The target is the VWFA domain of von Willebrand factor A domain-containing protein DDB_G0292028 from Dictyostelium discoideum.

Target sequence: EFIFVLDCSGSMSGKPIEKSKMALEICMRSLNENSKFNIVCFGSNFNKLFETSKHYNDETLQKASEYINRIDANLGGTELLEPIVDILSKESDPEFPRQVFILTDGEISNRDKLIDYVGKEANTTRIFTYGIGSYVDKELIVGVSKACKGYYEMIVDNSDMEEKVMKLISIAMQPTLSNI

Starting minibinder sequence: AWLAELRDLAERGRYRELKRTYDATSQVIANLSRWYRGKGDERDLRFLERWQASMDRYLALARRLRN

Every gain, loss or lack of change reported here, like every structure, is a computational estimate rather than a measurement.

Round 1 applies Trp2Arg/Tyr36Met to the starting binder, and predicted affinity decreases. The swaps remove aromatic rings from the binder's first and second helices. Neither the start nor the variant can be placed reliably on the target, so contacts cannot explain the result. The start remains the working design.

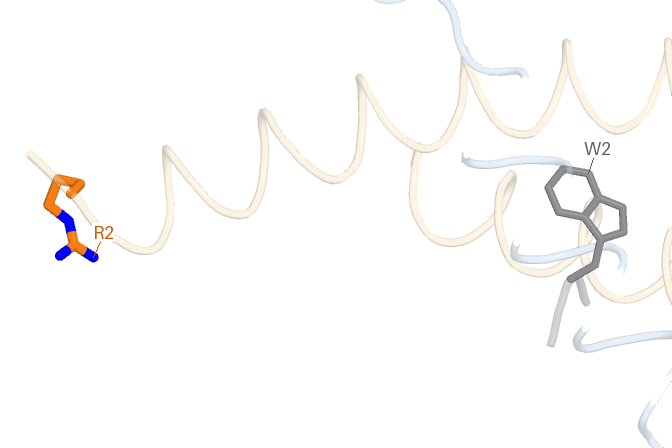
Trp2Arg, with the old binder overlaid on the new pose and no target residue near enough to draw; close-ups show old side chains in gray, new ones in orange and target residues in blue. Throughout, dashed lines are the polar contacts of just the one model drawn; the text goes by what most predictions agree on, which may be fewer bonds.

Round 2 tries Trp2Glu/Thr21His/Trp35Tyr, which is predicted to be harmful. An acid, an imidazole and a smaller aromatic ring enter together, and without a dependable model of either complex their effects cannot be traced. None is kept.

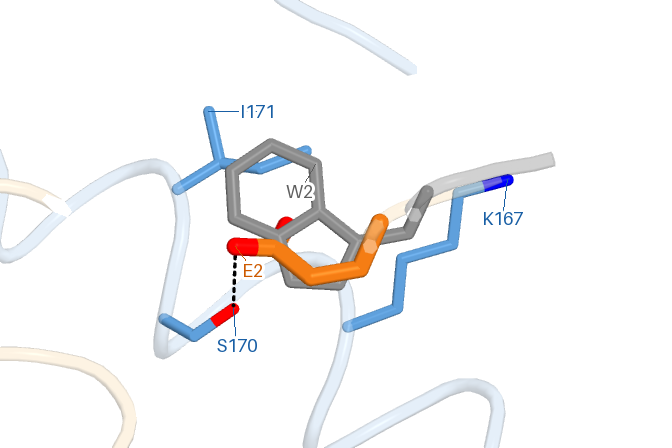
Trp2Glu near target Lys167, Ser170 and Ile171, with the old binder overlaid on the new pose.

With Trp2Phe/Asp44Ser in round 3, predicted affinity increases. The binder now takes up a well-defined position. Its Phe2 lies against target Glu163, Met166 and Lys167 and makes a backbone hydrogen bond to Glu163, while its Ser44, in the third helix, just grazes target Glu162. The smaller ring may fit this helical surface better, and removing Asp44 may ease repulsion from the target's glutamates, but the two effects cannot be separated. Both swaps enter the working design.

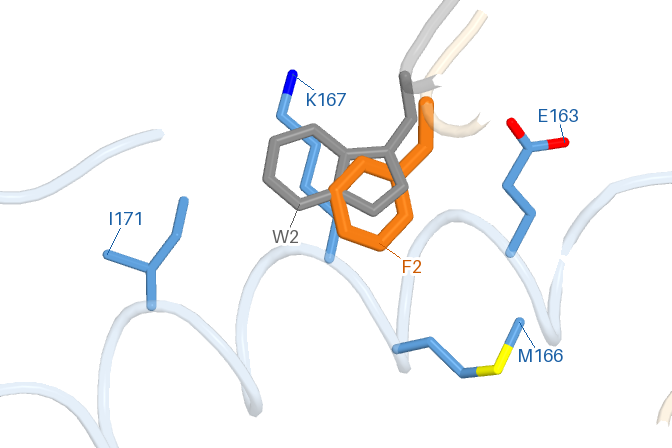
Trp2Phe with target Glu163, Met166, Lys167 and Ile171.

Round 4 makes the single swap Ala1Ser, and predicted affinity increases greatly. Binder Ala1 has a backbone hydrogen bond to target Glu163, whereas Ser1 only brushes that residue. Farther away, binder Tyr36 comes to rest against target Glu162. Serine can cap the start of a helix and might steady this one, but the contacts do not account for so large a gain. Ser1 is carried forward.

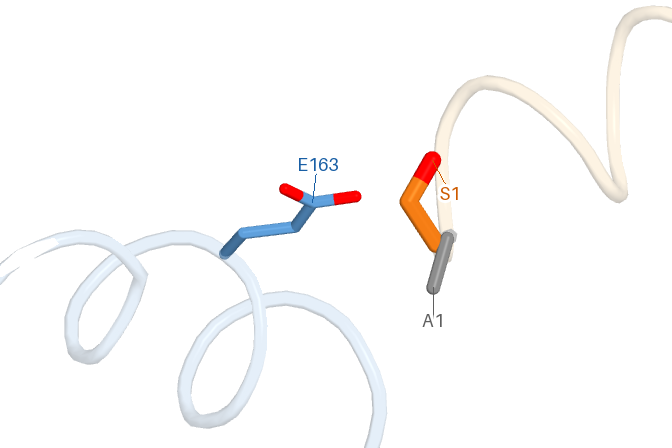
Ala1Ser beside target Glu163.

Ser1Lys/Trp35Glu, in round 5, is predicted to be very harmful. In the working design, Trp35 spreads over target Glu25, Ile26 and Arg29; the variant has no trustworthy placement. Glutamate gives up that broad nonpolar surface and would put a negative charge near target Glu25. This is a plausible cause, though losing binder Ser1 may also matter. Both swaps are dropped.

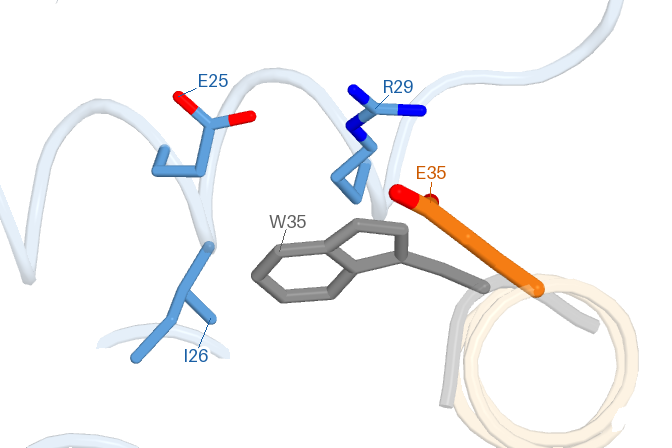
Trp35Glu with target Glu25, Ile26 and Arg29, the variant superimposed on the earlier pose.

Round 6 tests Thr25Trp alone, and predicted affinity decreases sharply. Binder Thr25 hydrogen-bonds to target Ser170, and with tryptophan in its place the binding arrangement becomes uncertain. The swap removes the hydroxyl and probably adds more bulk than the space between the helices can hold. The working design keeps Thr25.

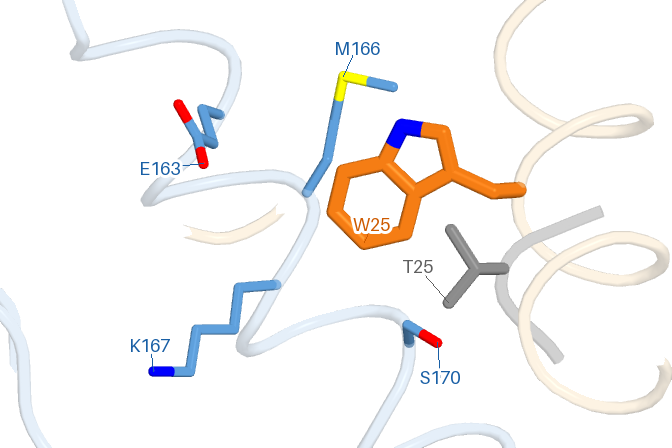
Thr25Trp with target Glu163, Met166, Lys167 and Ser170.

Round 7 combines Ser1Ala/Val28Ile/Phe47Trp and is predicted to be harmful. Binder Ile28 keeps valine's contacts with target Ser30, Met166 and Met173 and adds Ile169 and Ser170. Binder Trp47 reaches beyond target Glu162 to Glu163 and Met166. However, binder Thr25 loses its hydrogen bond to target Ser170, and binder Tyr36 leaves target Glu162. Isoleucine may crowd the hydrogen bond, or undoing round 4 may be the main cost. Despite the wider packing, the set is discarded.

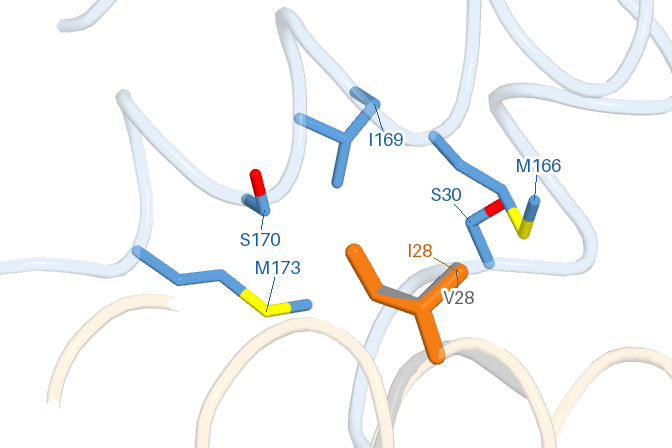
Val28Ile among target Ser30, Met166, Ile169, Ser170 and Met173.

In round 8, Phe2Asp/Ala24Gln/Thr25Ser brings a large decrease in predicted affinity. The variant cannot be positioned with confidence, so only the old contacts offer clues. Aspartate replaces a ring lying on target Glu163 with a charge likely to repel it. Glutamine may be too long where binder Ala24 meets target Ser170, and serine keeps the hydroxyl of binder Thr25 without its methyl group. The working design is unchanged.

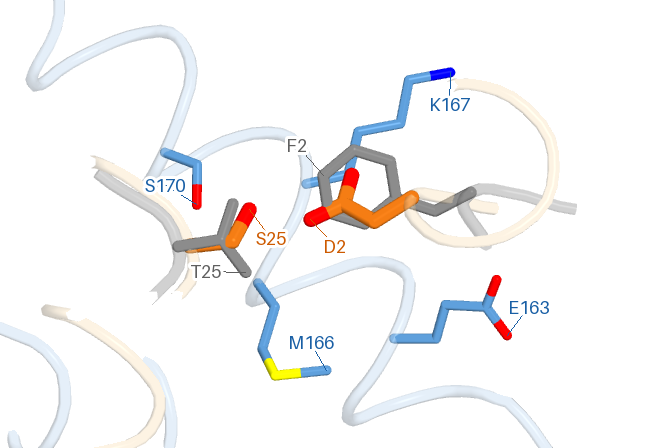
Phe2Asp and Thr25Ser with target Glu163, Met166, Lys167 and Ser170, the variant superimposed on the earlier pose.

Round 9 introduces Glu5Arg/Trp35Arg/Trp51Phe, and predicted affinity decreases. Reversing the charge at binder position 5 removes a salt bridge to target Lys167. Binder Arg35 hydrogen-bonds to target Tyr56 and to the backbone of Arg29 and Leu31, but no longer covers Glu25 and Ile26. Binder Phe51 meets the same target residues as tryptophan, Glu163 and Met166, while binder Phe2, Val28 and Tyr36 each lose some packing. The new hydrogen bonds apparently do not repay these losses, and the swaps are left behind.

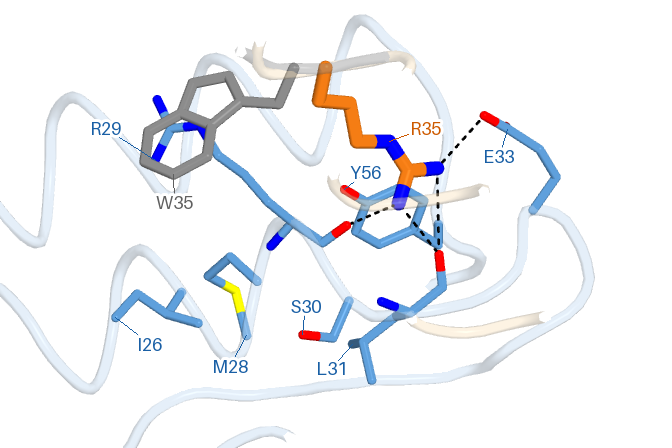
Trp35Arg with nearby target residues, including Ile26, Arg29, Leu31 and Tyr56.

Leu3Tyr/Leu32Asn, the pair in round 10, is predicted to be strongly harmful. Binder Leu32 bridges two target helices, touching Ile26, Arg29 and Ser30 on one and Met166 on the other. Asparagine hydrogen-bonds to target Arg29 and Ser30 and still meets Met166, but loses Ile26. Binder Tyr3 leans on target Lys167 in place of the backbone bond from Leu3 to target Glu163. The whole binder shifts, moving its Phe2 to target Tyr151 and Ile171. Leucine at position 32 may be a nonpolar anchor, although either swap could cause the movement. Both leucines stay.

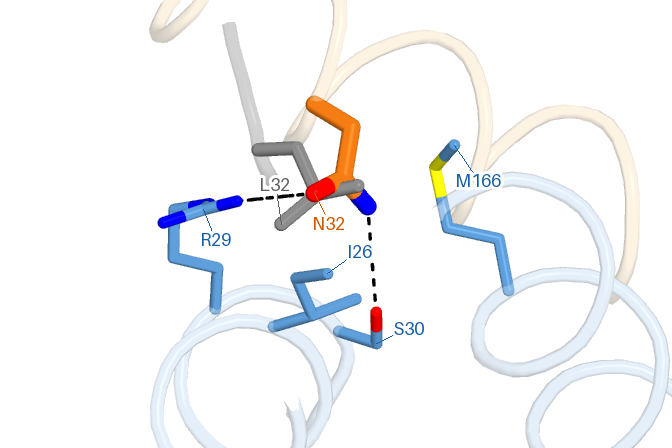
Leu32Asn with target Ile26, Arg29, Ser30 and Met166.

Round 11 makes Ala24Pro/Thr25Tyr/Val28Ile, and predicted affinity decreases steeply. Binder position 24 trades contact with target Ser170 for Met173. Binder Tyr25 presses against target Met166 and Ser170 without threonine's hydrogen bond, and Ile28 spreads as in round 7. The binder's N-terminal end also loses contacts: its Phe2 leaves target Glu163 and Met166, and its Leu3 gives up the backbone bond. Proline may distort the second helix, and the added bulk may push it outward. Nothing is carried forward.

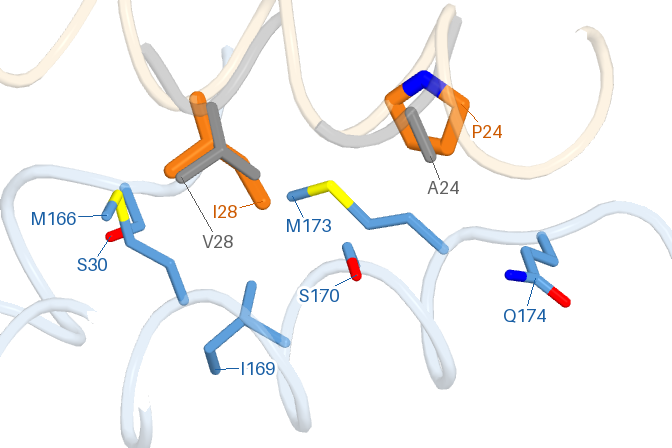
Val28Ile and Ala24Pro with target Ser30, Met166, Ile169, Ser170, Met173 and Gln174.

In round 12, Phe2Tyr/Thr25Tyr/Asn31Gln is predicted to be very harmful. No reliable complex emerges for the variant. In the working design, Asn31 hydrogen-bonds to target Asn32 and to the backbone of target Ser30 and Leu31, a network that a longer amide might not reproduce. A large ring at binder position 25 is another suspect, given round 6. The working design stands.

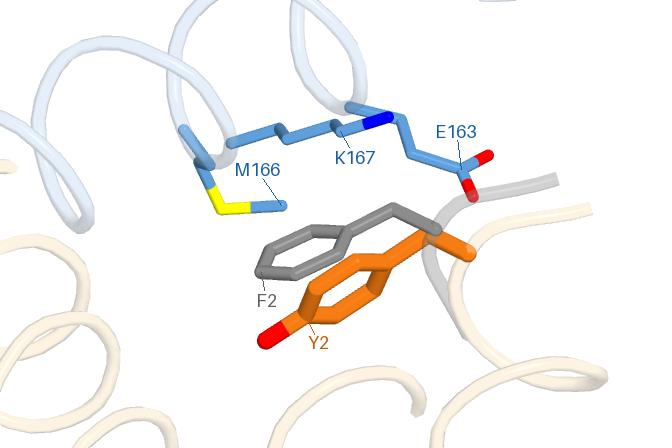
Phe2Tyr with target Glu163, Met166 and Lys167, the variant superimposed on the earlier pose.

Round 13 tries Thr21Ile/Phe47Trp/Trp51Phe, and predicted affinity increases. Where binder Thr21 only skims target Gln174, isoleucine sits against Ser170, Ile171 and Gln174. Binder Trp47 extends from target Glu162 across Glu163 and Met166, and binder Phe51 keeps tryptophan's partners. Meanwhile, binder Phe2 loses target Met166, and binder Glu5 comes near the like charge of target Glu153. Each aromatic swap also appears in a losing set, so the gain could come from Ile21, from the large and small rings trading places, or from both. All three join the working design.

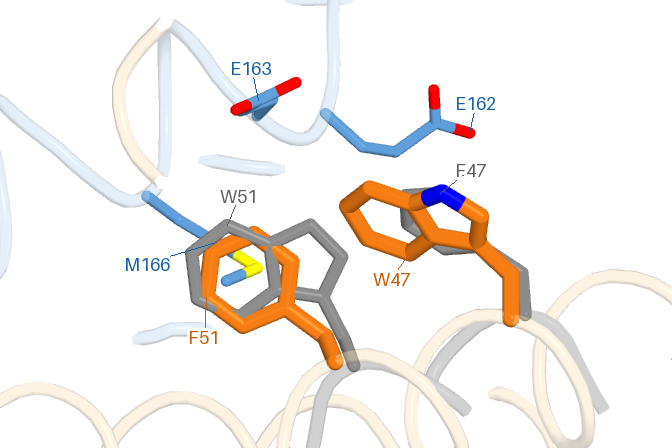
Phe47Trp and Trp51Phe with target Glu162, Glu163 and Met166.

Phe2Glu, alone in round 14, is predicted to be harmful. The backbone hydrogen bond from binder position 2 to target Glu163 survives, but the ring's packing against Glu163 and Lys167 is gone. Binder Leu3 also loses its backbone bond and binder Ile21 leaves target Ser170, although binder Arg20 gains a hydrogen bond to target Gln174. The site seems to prefer a ring along the nonpolar stems of its charged side chains to another charge. Phe2 is retained.

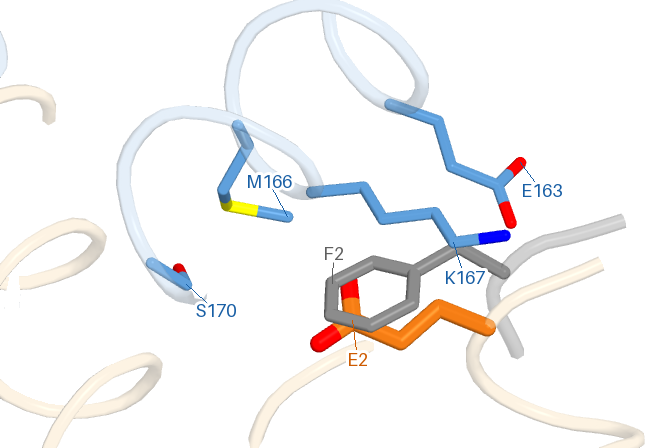
Phe2Glu with target Glu163, Met166, Lys167 and Ser170.

Round 15 pairs Phe2Trp/Gln52Ser, and predicted affinity decreases. Binder Trp2 keeps phenylalanine's contacts and adds target Met166 and Ser170, and binder Ala24 gains target Met173. However, binder Ile21 comes away from target Ser170 and Ile171. The larger ring may displace the isoleucine, a preference for phenylalanine that would agree with round 3. Binder position 52 makes no lasting contact either way, but serine could weaken its helix. Neither swap is kept.

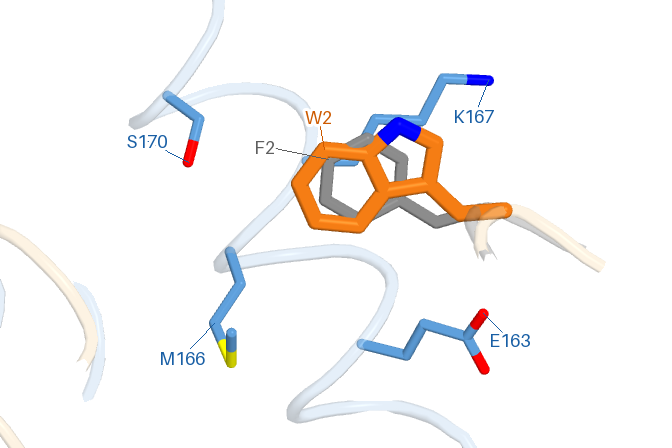
Phe2Trp with target Glu163, Met166, Lys167 and Ser170.

The best variant overall is the working design from round 13, which differs from the start by Ala1Ser/Trp2Phe/Thr21Ile/Asp44Ser/Phe47Trp/Trp51Phe. Its predicted affinity is far higher, and its interface is modelled with confidence.

Final sequence: SFLAELRDLAERGRYRELKRIYDATSQVIANLSRWYRGKGDERSLRWLERFQASMDRYLALARRLRN

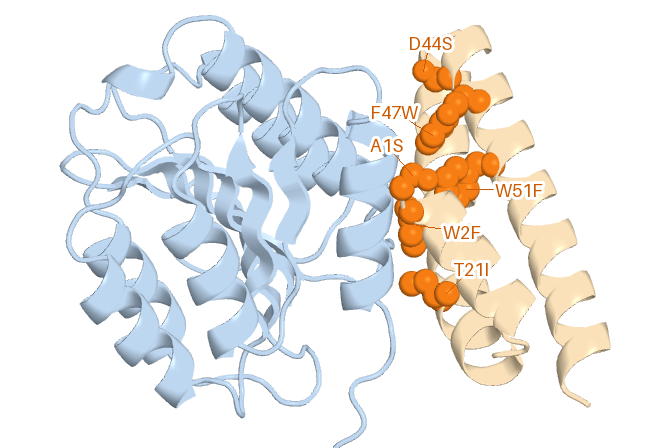
The whole final complex, with the target in pale blue, the binder in pale orange and side chains that differ from the start as orange spheres.

The predictions favor a binder whose second helix spans two target stretches, Glu25 to Asn32 and Glu162 to Gln174. On that helix they favor nonpolar Ile21, Val28, Ile29 and Leu32, with a broad ring at Trp35. Small residues suit the spot facing target Ser170, where binder Ala24 packs and Thr25 supplies a hydrogen bond. Binder Gln27 and Asn31 offer amides to the loop around target Asn32. Of these positions, only 25 is tested alone, and 27 and 29 are never varied.

Around target Glu162, Glu163, Met166 and Lys167, the favored binder presents the rings of Phe2, Trp47 and Phe51, backbone hydrogen bonds from positions 2 and 3, and a salt bridge from Glu5. Neutral Ser44 accompanies one gain, and Ser1 is strongly favored for reasons the contacts leave open.

The predictions argue most directly against bulk at binder position 25 and an acid at position 2. Combined swaps also caution against proline or a long side chain at 24, a polar residue at 32, a charge at 35 and charge reversal at 5. Extra contacts at one position often fail to raise predicted affinity when packing or hydrogen bonds are lost elsewhere.